Q: What is the target, and where does the binder sit?

A: It is a DUF3199 family protein from Eubacteriales, possibly a single domain of it. The site is formed by helices and neighboring loops, with nonpolar side chains flanked by acidic ones.

Q: Here is the target sequence: MADRPWVTPEEVKEYSEIPAVQQRSDARLTVDIARAEQYVITYTHNSFKEGDLPQAVKTAVLILAEAYGHNSAIAAREVKSETFDDYSYTAETSQISIEALDLAALLDDYVKAEPRNGVTLRMRKL

And here is the starting 65-residue minibinder: SFDEFSEALMRLIASRKERKAAAAGSSSSSAEREARRMMRRRRRVRRYLSREEFLRYLMRILRRL

What kind of evidence do we have?

A: All structures and outcomes are computational estimates, and none has been measured. Each design makes swaps in the current lead, initially the starting binder, and is compared with it.

Q: What happens with R41W and R44Y in the binder's second helix?

A: R41 rests against target L101, while R44 lies along target Y15 and E17 and forms a salt bridge with E66. Predicted affinity falls sharply. W41 reaches target I96 and hydrogen-bonds to E66, but Y44 shifts toward T59 and L62, where binder Y48 loses some packing. The aromatics may crowd their neighbors while sacrificing a useful charge.

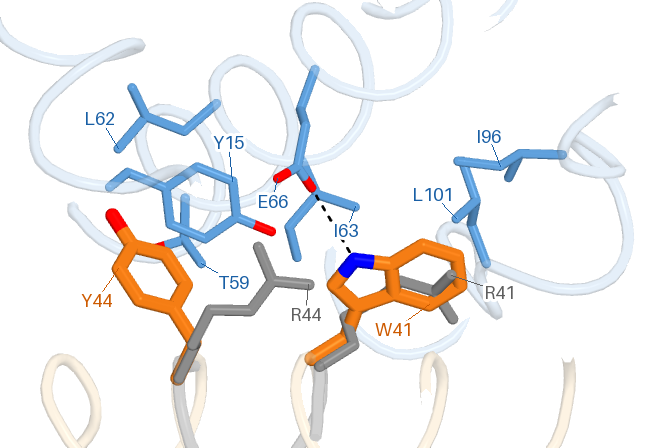
R41W and R44Y near target Y15, E66 and L101, with old side chains gray, new ones orange and target residues blue. Only one of the repeated predictions is pictured each time, with dashes for its possible hydrogen bonds; only those that persist from model to model count as bonds in the text.

Q: And R40W with Y57K?

A: R40 pairs with target E17, and Y57, in the third helix, covers target A105 and L106. This design is far inferior by the score. W40 only grazes E17, while K57 keeps the tyrosine's partners and adds a salt bridge to target D109. That apparently cannot offset losing the other charge pair, the ring, or both.

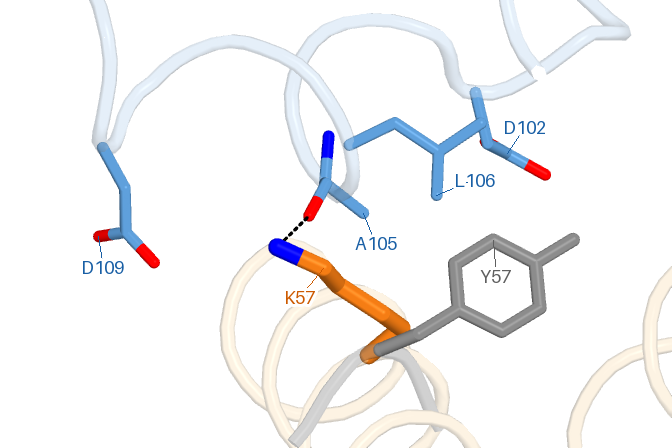
Y57K beside target A105, L106 and D109.

Q: What about R44Q, V45A and L49A?

A: R44 bridges to target E66, V45 touches target T59 and I63, and loop residue L49 meets target Q55 and A56. Predicted affinity falls steeply, and the binder cannot be placed reliably. Removing charge and nonpolar bulk together probably leaves too little grip.

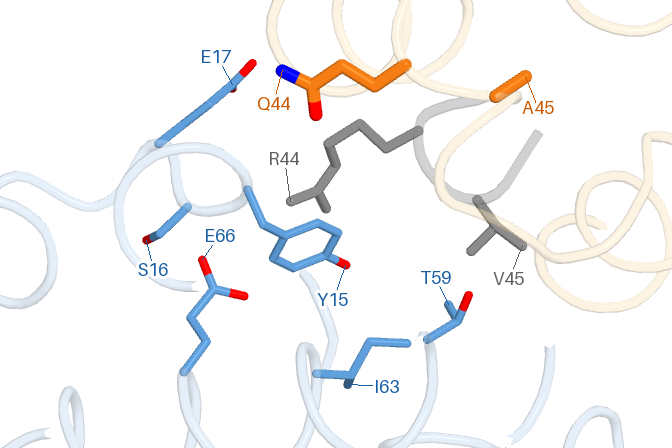
R44Q and V45A with target Y15, E17, T59, I63 and E66.

Q: How do K17H, R37H and Y48F fare?

A: K17, in the first helix, pairs with target D102, and R37 brushes target A91. Y48 contacts target Y15, T59 and L62 and hydrogen-bonds to Q55 through backbone. The result is much inferior by the score. H17 loses its partner, H37 remains marginal, and F48 keeps the packing without the hydrogen bond. Either polar loss could contribute.

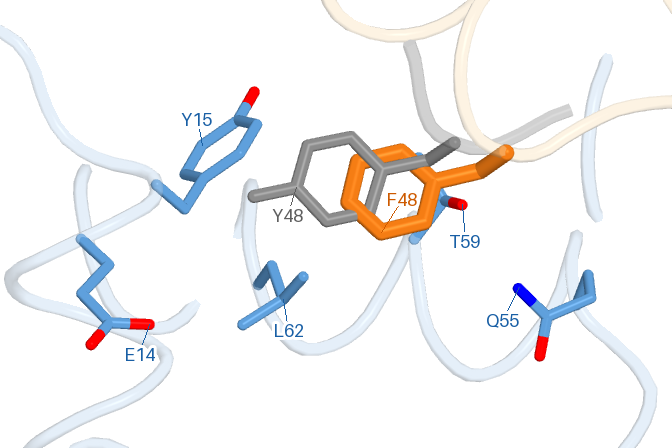
Y48F among target Y15, Q55, T59 and L62.

Q: What do S28P and Y48L do?

A: S28 has no lasting target contact, and Y48 sits against target Y15, T59 and L62. Predicted affinity rises, making this the current lead. L48 lets go of L62 but keeps the rest, including the backbone hydrogen bond to Q55, and binder R41 gains target I63. Leucine may fit more easily, though P28, still without contact, could act through the helix's shape.

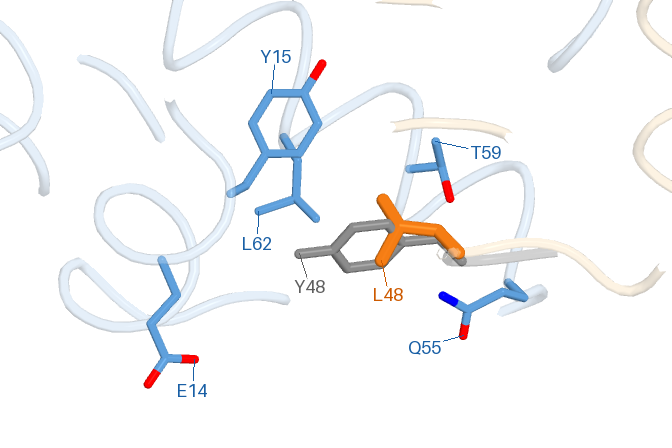
Y48L next to target Y15, Q55, T59 and L62.

Q: What about R41W with Y57H?

A: R41 now lies across target I63 and L101, and Y57 across target A105 and L106. By the score, the pair is far inferior. Both replacements keep those partners, but binder R40 loses its bridge to target E17. Reduced positive charge near an acidic surface may matter, as may the smaller, more polar ring at 57.

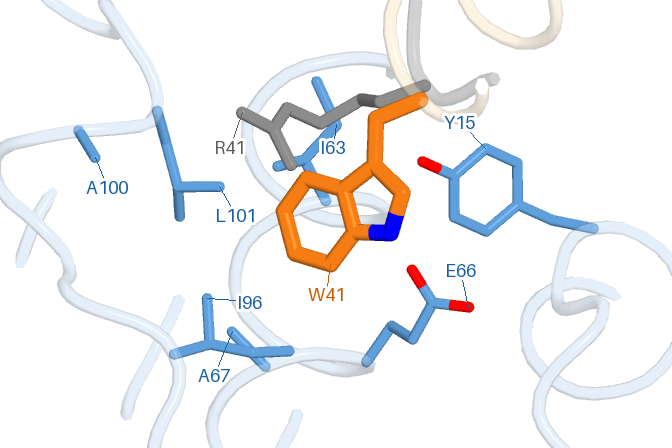
R41W with target I63, E66 and L101.

Q: And S29W, R41V and R60D?

A: S29 makes no regular contact, R41 touches target I63 and L101, and R60 touches target A105 and pairs with D109. There is a large fall in predicted affinity. The binder docks differently, with V41 at target A105, D60 at target P54 and Q55, and W29 unengaged. Repulsion between D60 and target D109 plausibly disfavors the old arrangement.

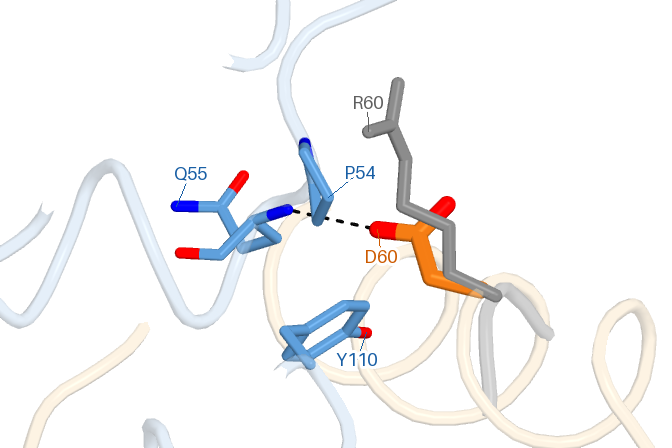
R60D near target P54, Q55 and Y110, with the old binder overlaid on the new pose.

Q: What comes of R33P, E34M and R37Y?

A: In the second helix, R33 touches target A91, E34 skims target A100, and R37 only brushes target H70, A91, S94 and I96. This design is superior by the score and becomes the current lead. P33 loses contact, but M34 meets target I96, and Y37 nestles against target I18, E66 and I96, hydrogen-bonding to E66. Binder M38 also engages target A100 and L101. Trading loosely engaged charges for a nonpolar patch likely helps, though the swaps share the credit.

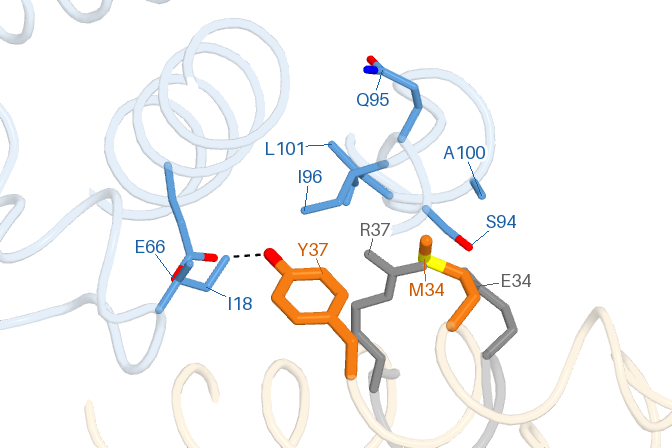
R37Y and E34M around target I18, E66, I96 and A100.

Q: How about K17L, Y37D and Y57H?

A: K17 pairs with target D102, Y37 spans target I18, E66 and I96, and Y57 covers target A105 and L106. Predicted affinity falls heavily, with no dependable placement. Leucine cannot form a salt bridge, and aspartate would put negative charge near target E66, so several causes are plausible.

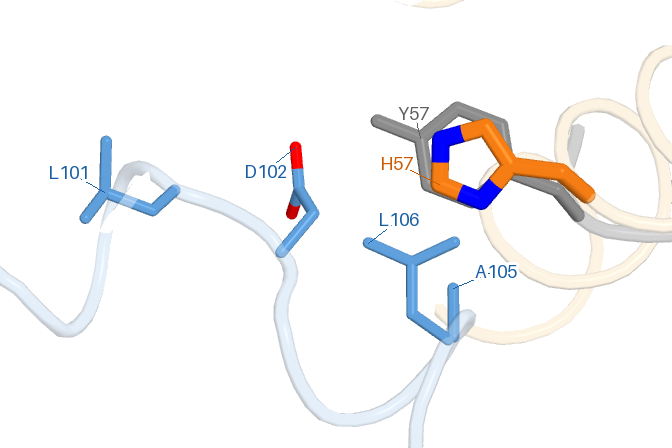
Y57H with target D102, A105 and L106.

Q: And Y37R with M59R?

A: Y37 has that packing and its hydrogen bond to target E66, whereas M59, in the third helix, has no regular partner. The design is inferior by the score. R59 stays unengaged, R37 just grazes target I96, and binder M34 and M38 lose their packing. The tyrosine seems to support the whole patch.

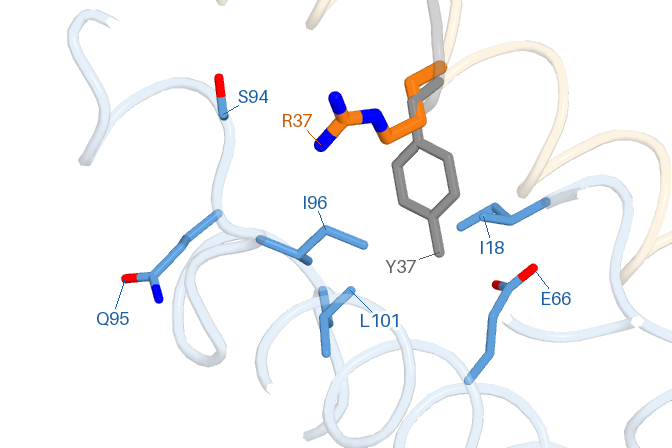
Y37R near target I18, E66 and I96.

Q: What happens with S6A and P33S?

A: Neither S6 nor P33 touches the target consistently. Predicted affinity falls. The replacements make no lasting contact either, yet binder M34, Y37 and M38 each lose some packing. Proline's rigidity may help position that stretch.

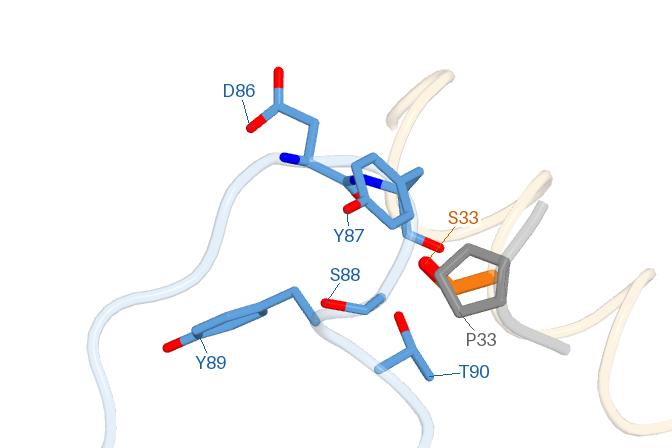
P33S with target residues D86 through T90.

Q: What about F5Y and R60S?

A: F5 has no regular target partner, while R60 meets target A105 and D109. Predicted affinity is essentially unchanged, so the current lead stays. Y5 remains unengaged, S60 keeps only A105, and binder M38 and R41 loosen their hold on target L101. The bridge from 60 to D109 appears dispensable here.

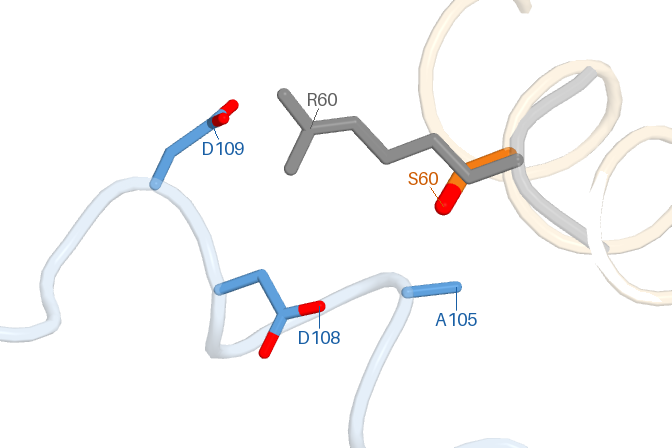
R60S beside target A105, D108 and D109.

Q: And M38S, L49S and R64F?

A: M38 contacts target A100 and L101, L49 contacts target Q55, and R64 touches target A104 and pairs with D108. The combination is far inferior by the score, and its docking is uncertain. Serines probably cannot replace the lost nonpolar bulk, and phenylalanine cannot pair with an acid.

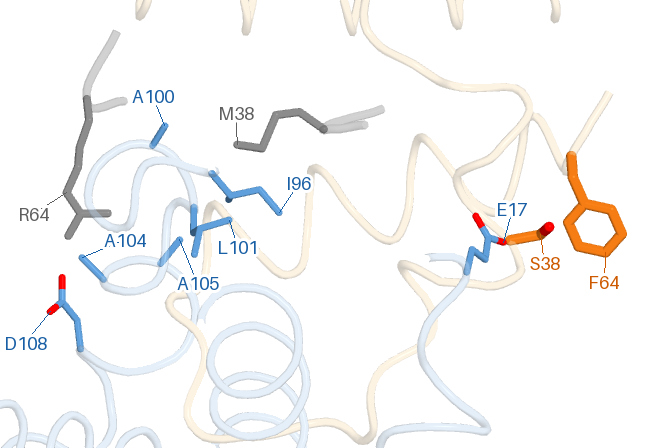
R64F and M38S with target A100, L101, A104 and D108, the variant overlaid on the earlier design's pose.

Q: How does R60S fare with I61L?

A: R60 meets target A105 and D109, and I61 lies against target D102 and A105. Predicted affinity falls. S60 again loses the salt bridge, while L61 keeps both partners. Since R60S is tolerated alongside F5Y, suspicion rests on leucine's different branching, though the contacts do not show why.

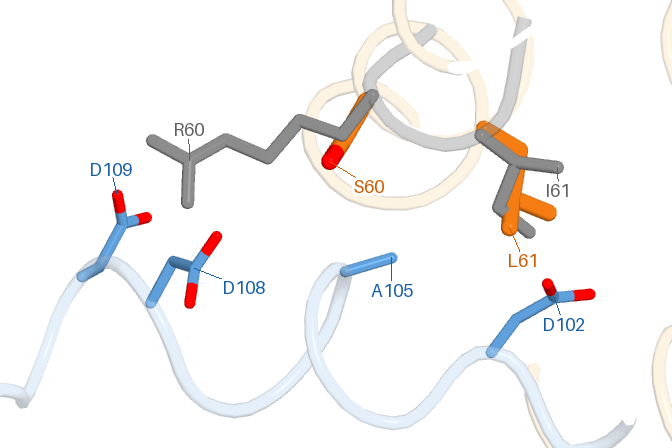
I61L and R60S by target D102, A105 and D109.

Q: What about P33S with I61L?

A: P33 has no regular contact, and I61 touches target D102 and A105. Here predicted affinity falls a long way. L61 retains its partners and S33 brushes target A91, but binder M34 loses target I96, and Y37 its packing with target I18 and E66. This again suggests proline organizes the patch, with leucine perhaps adding to the cost.

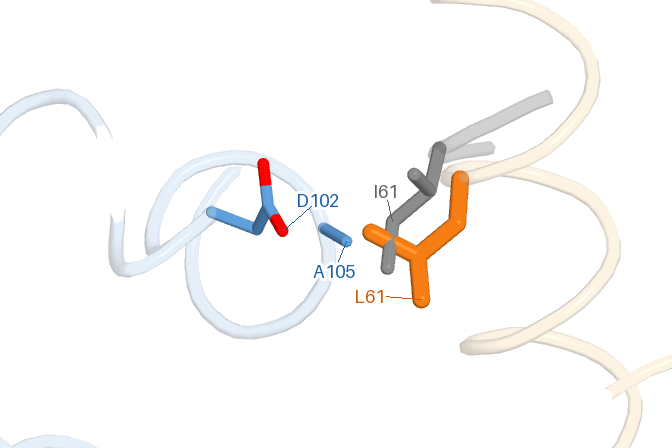
I61L against target D102 and A105.

Q: And V45L, L48Y and R64A?

A: V45 touches target T59, L48 meets target Y15, T59 and Q55, and R64 meets target A104 and D108. The design is about level by the score, leaving the current lead in place. L45 adds target I63, Y48 trades T59 for target L62, and A64 loses contact. Extra packing may balance the lost salt bridge, or each swap may matter little.

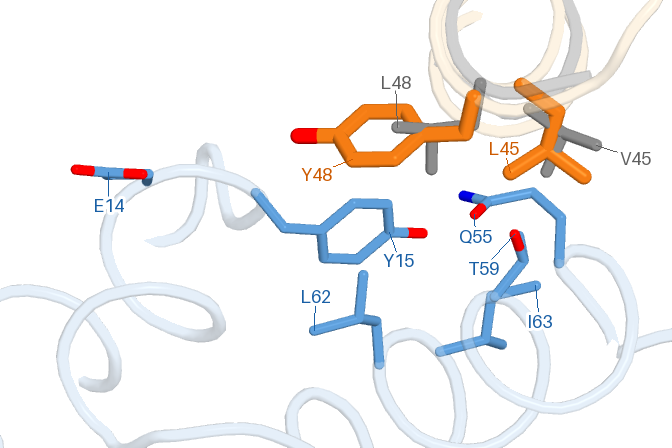
L48Y and V45L with target Y15, T59, L62 and I63.

Q: Which design is best overall?

A: The one carrying S28P, R33P, E34M, R37Y and Y48L, which is superior to the start by the score and has a confidently predicted interface.

Its sequence is: SFDEFSEALMRLIASRKERKAAAAGSSPSSAEPMARYMMRRRRRVRRLLSREEFLRYLMRILRRL

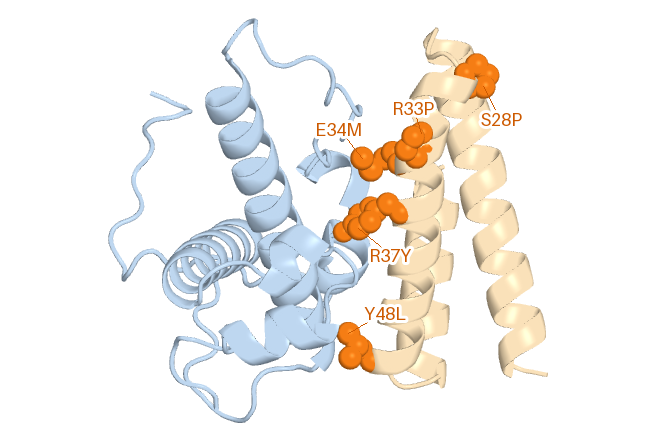
The final complex, with the target pale blue, the binder pale orange and side chains that differ from the start as orange spheres.

Q: What does this target want from a binder?

A: The predictions favor nonpolar packing bordered by positive charge. Binder M34, Y37 and M38 cover target I18, I96, A100 and L101, with the tyrosine hydrogen-bonding to E66 and P33 apparently supporting them. Binder V45, L48 and L49 supply bulk around target Y15, Q55 and T59, although 48 can also accommodate tyrosine. Binder Y57 and I61 suit the helix bearing target A105.

Binder K17, R40, R41 and R44 complement target E17, E66 and D102, while the salt bridges from binder 60 and 64 look more negotiable. The predictions argue against acids at binder 37 or 60, aromatics replacing the central arginines, and shrinking several nonpolar contacts at once. Because the swaps come in groups, each single-position preference remains an inference.